# Shaping an antibody Fv against a PH domain-containing protein

The target was a PH domain-containing protein from a Microscillaceae bacterium.

Target sequence: MEKIEFAYVNTFGFQKNENLFVFKLLGQDQEFYIALDNLAAKTWIVKIVQCYREYVNLSFVFDSQFQVINIIE

Starting Fv: VH: EVQLQESGAELMKPGASVKISCKATGYSVTDHLMEWIKQRPGHSLEWIGEIDVRFGSTYYNEKVKGKVTFTADASSNTAYMQLSSLTSEDSAVYYCARLGTSIAYWGQGTTLTVSS VL: DIELTQSPATLSVTPGDSVSLSCRASQSVLNLLHWYQQKSHESPRLLIKYATELMSGIPSRFSGSGSGTDFTLSINSVETEDFGVYFCQQLIQLPLTFGGGTKLDIK

This is the structural model for those sequences.
């Protein structure tokens, strides 16, 4: 089950013990995840940080476990 | 074209409060995060926190919890940082800045001196 | 908090020397690391974004390398205008943090 969200990023950071990047979207309490061993992880994380700091919306595609499958500008 | 202009130097007594302003020109403060940074003489830069004026949220470094308050006035395009209960440890230069991933703008700095 | 450790703390050189300044992060910051120059009584100036990308108007004698945890700022043939303090900054997570700085001094 895939879920598409068009949103601003609100918070983000690394979860050291889980090898994950964790973030939240503006107006939501749900945590979303990127596994650091994902081949796209570096690209996605840089885009998230850029868009947070530059105030740009992103379209996210998540799986049923709230992990990022894709990010669309 | 983008410029951040801070208020002038302040000489304050311990226990007082001070409010430093940062006026932006060339862009709207509602379109970008505003950062505040402290630099004590002989020390490195210390990030105090940031304000998101559009969404009304603030993020403070845990080290300054209870010391600092950020506000902004969109109509005057000005951000503010208030420091309370001043001590000699608050004597420093304070910068406002727009710290993006691709570009950075810094105010000229406001020198705060807290003399006992 | 992500700690950035810069070395050496001070580097004394003669104009014309080439130097390398180190910044090491306590955990990966990917390429989200910036380099600043701060001259006496001035605001910091962004030199290099994303570890390696030289800002417009910065002389080509400056370059940056590295990713993850180990980063280097190199100055090829130092000029007198280059003396000052250099520091790195990570942008990958809050709180934003800066390195302790490397002072580049004339010998």
């Amino acid at each position: 089950m895939e879920k598409i969200e068009f949103a601003y990023v609100n918070t983000f950071g690394f979860q050291k013990n889980e090898n994950l990047f964790v973030f939240k979207l503006l107006g939501q309490d749900q945590e979303f995840y990127i596994a650091l061993d994902n081949l796209a992880a570096k690209t996605w994380i840089v885009k998230i940080v850029q868009c947070y700091r530059e105030y740009v919306n992103l379209s996210f595609v998540f799986d049923s476990q709230f992990q990022v499958i894709n990010i669309i500008e | 074209e983008v410029q951040l202009q801070e208020s002038g130097a302040e000489l304050m007594k311990p226990g007082a409060s001070v409010k430093i302003s940062c006026k932006a020109t060339g862009y709207s403060v509602t379109d970008h995060l505003m950062e505040w940074i402290k630099q004590r003489p002989g020390h490195s830069l210390e990030w105090i926190g940031e304000i998101d004026v559009r969404f009304g949220s603030t993020y403070y470094n845990e080290k300054v919890k209870g010391k600092v308050t950020f506000t902004a006035d969109a109509s005057s395009n000005t951000a503010y940082m208030q420091l309370s209960s001043l001590t000699s440890e608050d004597s420093a230069v304070y910068y406002c800045a727009r710290l993006g991933t691709s570009i950075a703008y810094w105010g000229q700095g406001t020198t705060l001196t807290v003399s006992s | 908090d992500i700690e950035l450790t810069q070395s050496p703390a001070t580097l004394s050189v003669t104009p014309g020397d080439s130097v390398s300044l180190s910044c090491r992060a306590s955990q990966s910051v990917l390429n989200l690391l910036h380099w600043y120059q701060q001259k006496s009584h001035e605001s910091p100036r962004l030199l290099i974004k994303y570890a390696t990308e030289l800002m417009s108007g910065i002389p080509s004698r400056f370059s940056g390398s590295g990713s993850g945890t180990d980063f280097t700022l190199s100055i090829n043939s130092v000029e007198t205008e280059d003396f000052g303090v250099y520091f790195c900054q990570q942008l990958i997570q809050l709180p934003l943090t800066f390195g302790g700085g490397t002072k580049l001094d004339i010998k």

All structures and effects on binding were predicted computationally, not measured.

## CDR-L1 and the target helix

The first design made the swap L:L30F in CDR-L1 and ranked higher than the start. (Each chain is numbered sequentially; H: and L: mark the heavy and light chains, and target residues have no prefix.) Leucine had rested against K42 and I45. The larger ring also reached F14 and V46, which probably outweighed a lost hydrogen bond from L:Q93 to the F14 backbone. This design became the baseline.

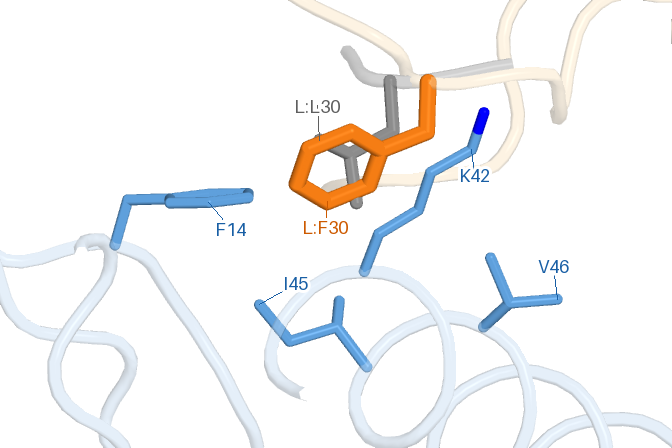
L:L30F beside F14, K42, I45 and V46, with the old side chain gray, the new one orange and target residues blue. Each close-up shows one of several predicted models, with close polar atoms joined by dashes; only those that persist from model to model count as bonds in the text.

Design 2 combined H:V29I in CDR-H1, H:R54K in CDR-H2 and L:F30I, and was predicted to be neutral. H:29 made no steady target contact either way, and lysine lay against Y55 as arginine had. Isoleucine at L:30 gave up F14 but kept V46, suggesting that a ring was not essential there. The baseline stayed.

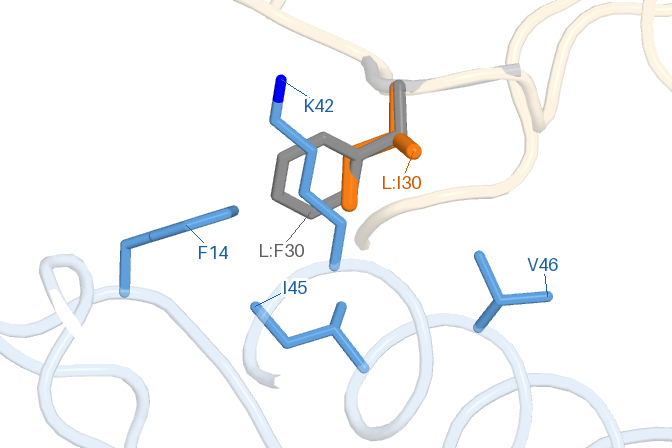
L:F30I with F14, K42, I45 and V46.

With H:E35A in CDR-H1 and L:F30E and L:L32V in CDR-L1, design 3 scored far below the baseline. It could not be placed reliably, so only the old contacts offer clues. Alanine could not sustain the salt bridge to R53, glutamate brought charge to a largely nonpolar patch, and valine shortened the side chain covering V46 and V49.

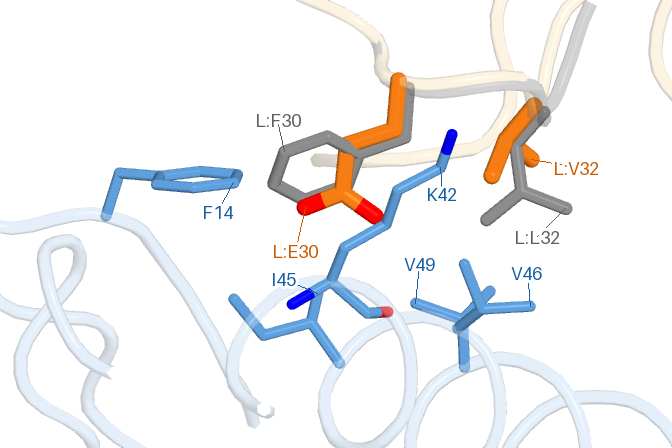
L:F30E and L:L32V laid onto the earlier pose, near F14, K42, I45, V46 and V49.

## Around Y52 and R53

Design 4 carried H:F55L in CDR-H2 with L:L91E and L:L96E in CDR-L3, and ranked lower. Leucine at H:55 kept L26 but lost Y8. Both glutamates formed salt bridges with R53, which the leucines had only grazed, while H:T101 lost its contact with R53 and L:Y50 its hydrogen bond to Q50. Since H:E35 and H:E50 already paired with R53, further acids may have crowded the site with negative charge.

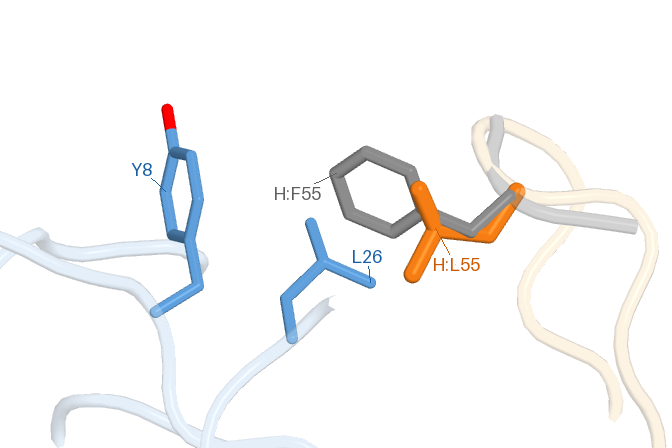
H:F55L next to Y8 and L26.

The swaps H:L99R in CDR-H3 and L:L91I were together predicted to destabilize the complex greatly. The backbone of H:L99 had hydrogen-bonded to R53; arginine bonded to Y52 instead, and isoleucine pressed against V49 and R53. The pose shifted, separating H:L33 from Y52 and R53 and breaking the salt bridge from H:E50. A second long cation beside R53 may have disrupted this network.

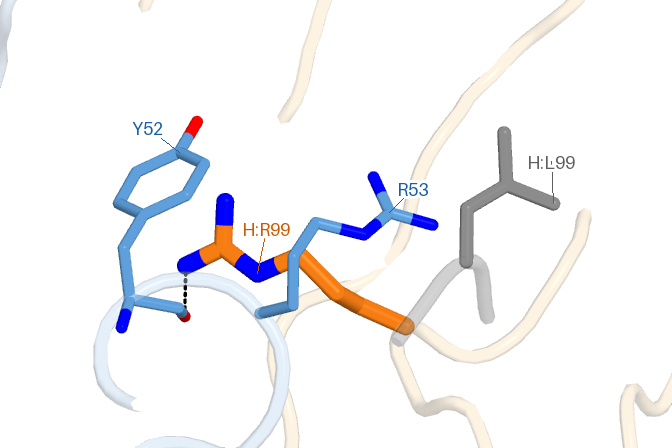
H:L99R with Y52 and R53, the old binder laid onto the new pose.

Design 6 paired H:L33Y in CDR-H1 with L:L32M and scored below the baseline. Tyrosine gained a hydrogen bond to the V9 backbone and kept Y52 and Y55, but left R53. Methionine covered V46 and V49 as leucine had. New hydrogen bonds appeared elsewhere, while H:R54 lost Y55 and H:T101 lost Q50, so the added polar contacts apparently did not repay the disturbed packing.

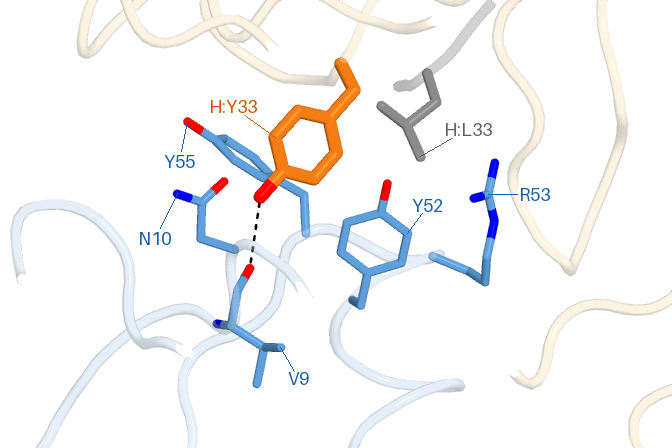
H:L33Y among V9, N10, Y52, R53 and Y55.

## The light chain near F14 and the CDR-H2 edge

Design 7 introduced H:R54T, L:F30P and, in CDR-L2, L:Y50R, and ranked much lower. No dependable binding mode emerged. The replaced residues had contacted Y55, the F14 patch and Q50, respectively. Proline may have distorted CDR-L1 as well as removing its ring, but the effects could not be separated.

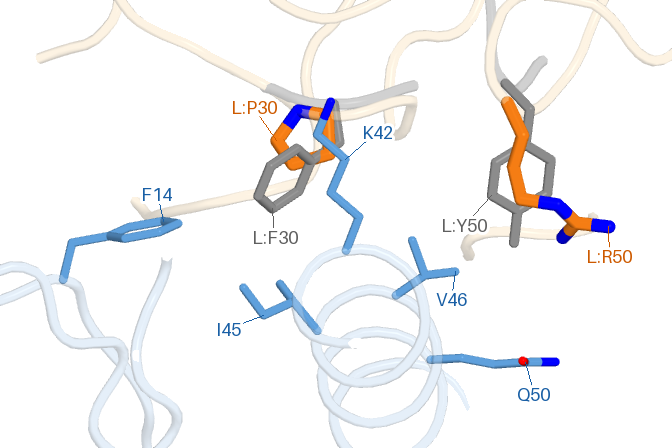
L:F30P and L:Y50R with F14, K42, I45, V46 and Q50.

The pair H:D52N, in CDR-H2, and L:F30Y was predicted to be beneficial. Asparagine, like aspartate, lay against Y55 and hydrogen-bonded to it, and tyrosine met the same residues as phenylalanine. The contacts therefore did not explain the gain, which could have come from the removed charge, the added hydroxyl or both. Both swaps entered the baseline.

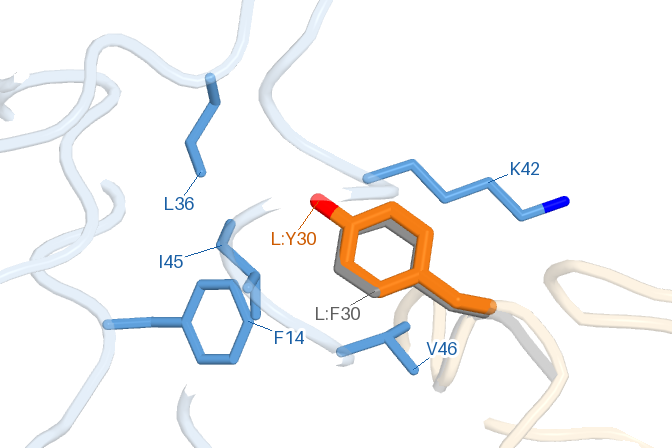
L:F30Y amid F14, L36, K42, I45 and V46.

Design 9 made the single CDR-L1 swap L:Q27E and scored level with the baseline. Glutamine had only brushed F14 and K16, whereas glutamate formed a salt bridge with K16. Ion pairs often do little more than repay the cost of shedding water, which may have been the case here. The swap was not kept.

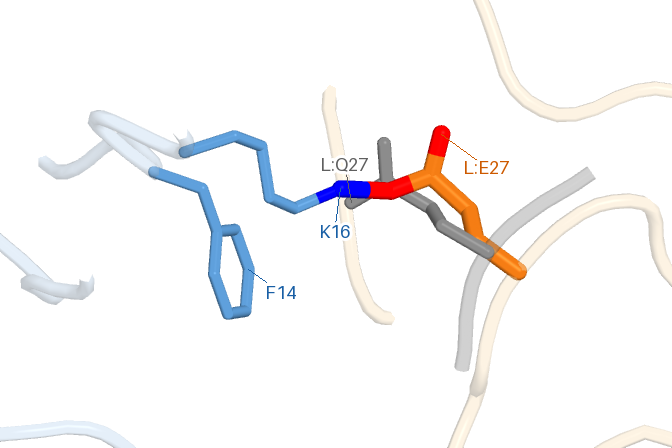
L:Q27E near F14 and K16.

In CDR-L3, L:I92F alone was predicted to be strongly deleterious. Phenylalanine touched F14 and I45 as isoleucine had, but L:Y30 lost F14 and V46. The bulkier side chain seems to have crowded its neighbor off a shared patch.

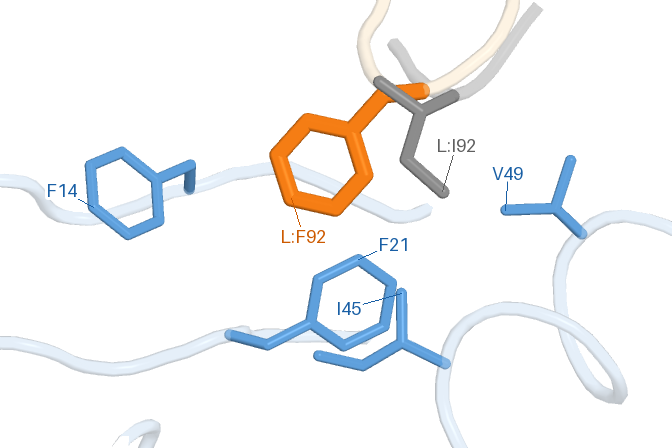
L:I92F with F14, F21, I45 and V49.

Design 11 joined H:R54M to L:L94Y in CDR-L3 and ranked about the same as the baseline. Methionine retained the contact with Y55, suggesting that H:54 did not need a charge. Tyrosine reached F12, where leucine had merely skimmed Y52 and R53, and H:F55 picked up N10 and Y52. However, L:I92 lost I45, perhaps offsetting these gains. Neither swap was carried forward.

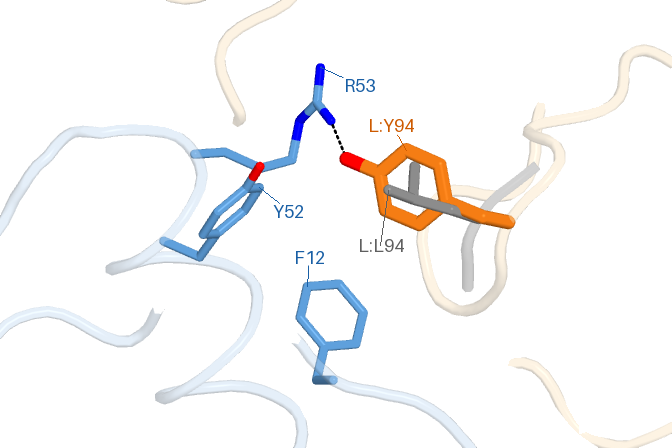
L:L94Y beside F12, Y52 and R53.

Combining the reversion L:Y30L with L:L91D gave a design that scored far below the baseline. Leucine surrendered F14 and V46 while the L:Q93 hydrogen bond returned, reversing the changes of the first design, and L:L32 also lost V46. Aspartate added a salt bridge to R53. As in design 4, extra charge there apparently could not compensate for lost nonpolar contact.

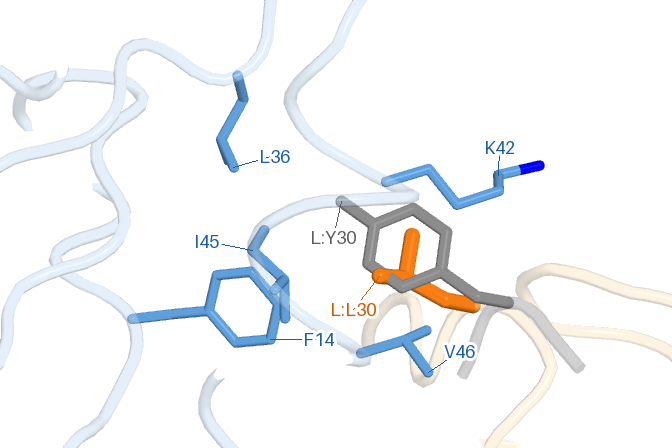
L:Y30L with F14, L36, K42, I45 and V46.

## CDR-H3 and E54

Design 13 carried H:R54K, H:F55Y and the CDR-H3 swap H:G100S, and was predicted to stabilize the complex. Lysine stayed against Y55, and the new tyrosine preserved the contacts with Y8 and L26. Glycine had hardly met E54, but serine hydrogen-bonded to it, while H:T101 gave up its backbone bond to E54 and its contact with R53. The serine hydroxyl was a plausible source of the gain, although no design isolated it. All three swaps joined the baseline.

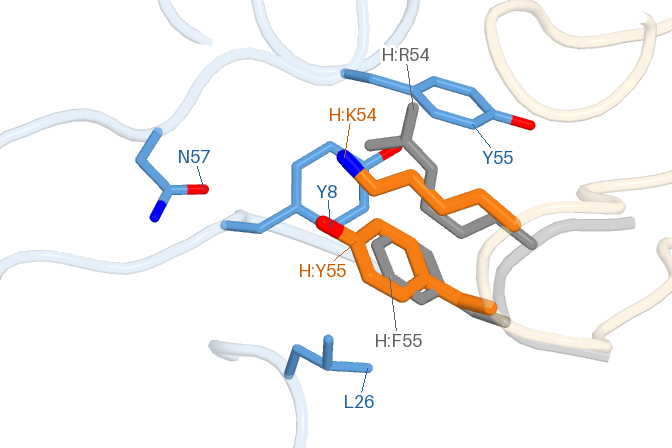
H:F55Y and H:R54K with the target's Y8, L26, Y55 and N57.

With H:S100N, L:Y30F and L:L91N, design 14 ranked lower. Asparagine at H:100 failed to keep the bond to E54, phenylalanine at L:30 this time missed F14, and H:T101 lost V49. Asparagine at L:91 remained as marginal a contact as leucine. The result was consistent with a preference for serine and tyrosine, without establishing either.

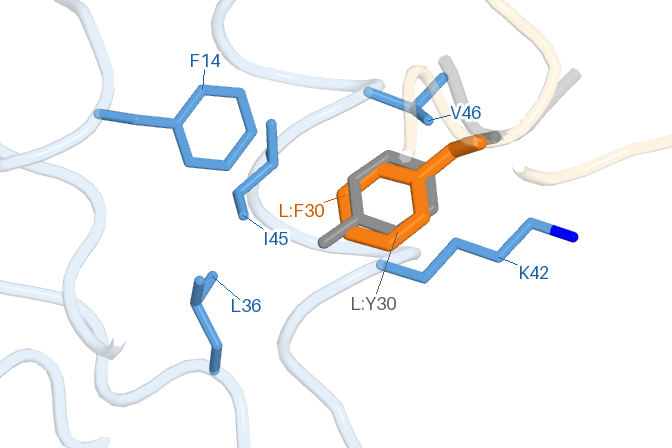
L:Y30F among F14, L36, K42, I45 and V46.

## CDR-L3 and I45

Design 15 combined H:Y55F, L:I92V and L:L96N, and was predicted to be highly deleterious. The ring at H:55 still met Y8 and L26, and L:96 still only grazed R53, but the shorter valine no longer reached I45. The salt bridge from H:E50 to R53, the bond from H:S100 to E54 and the contact of H:T101 with V49 also disappeared, suggesting a wider loosening.

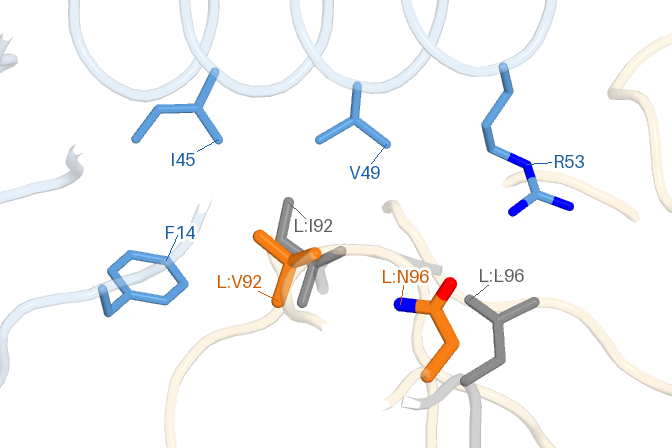
L:I92V and L:L96N with F14, I45, V49 and R53.

The lone swap L:I92W scored far below the baseline. Tryptophan added V46 to isoleucine's contacts with F14 and I45, and other light-chain residues gained contacts too. Yet L:Y30 lost F14, H:T101 lost V49, and H:L99 lost its backbone bond to R53. As with phenylalanine, a large ring here probably fitted only at the expense of other interactions.

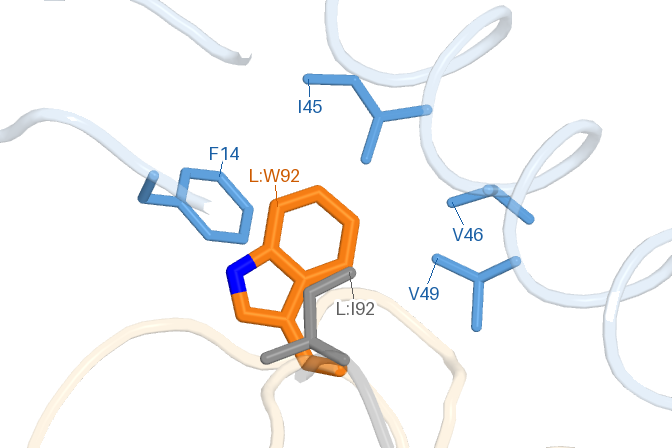
L:I92W beside F14, I45, V46 and V49.

## What the target wants from a binder

Design 13 was the best overall, ranking far higher than the start with a confidently predicted interface. It carried H:D52N, H:R54K, H:F55Y, H:G100S and L:L30Y.

Final Fv: VH: EVQLQESGAELMKPGASVKISCKATGYSVTDHLMEWIKQRPGHSLEWIGEINVKYGSTYYNEKVKGKVTFTADASSNTAYMQLSSLTSEDSAVYYCARLSTSIAYWGQGTTLTVSS VL: DIELTQSPATLSVTPGDSVSLSCRASQSVYNLLHWYQQKSHESPRLLIKYATELMSGIPSRFSGSGSGTDFTLSINSVETEDFGVYFCQQLIQLPLTFGGGTKLDIK

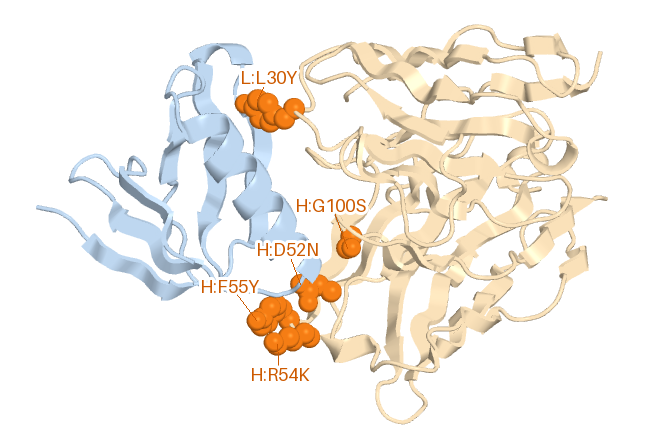
The whole final complex, with the target pale blue, the binder pale orange and side chains that differ from the start as orange spheres.

The predictions favored closely fitted, largely nonpolar cover for F14, I45, V46 and V49. That meant a side chain at L:30 that reached V46, with tyrosine in the best design, along with leucine at L:32 and isoleucine at L:92. L:Y50 supplied a hydrogen bond to nearby Q50.

On the heavy chain, they favored keeping R53 paired with H:E35 and H:E50 and flanked by leucines at H:33 and H:99. The best design also offered an aromatic ring at H:55 to Y8 and L26, an amide at H:52 to Y55, and a small hydroxyl side chain at H:100 to E54, though these preferences came from combined swaps. H:54 tolerated arginine, lysine or methionine.

The clearest thing to avoid was a large ring at L:92. Designs with glutamate or proline at L:30, or with further charges around R53, also ranked lower. Extra salt bridges never came with a predicted gain, so a new contact is best judged together with the contacts it displaces.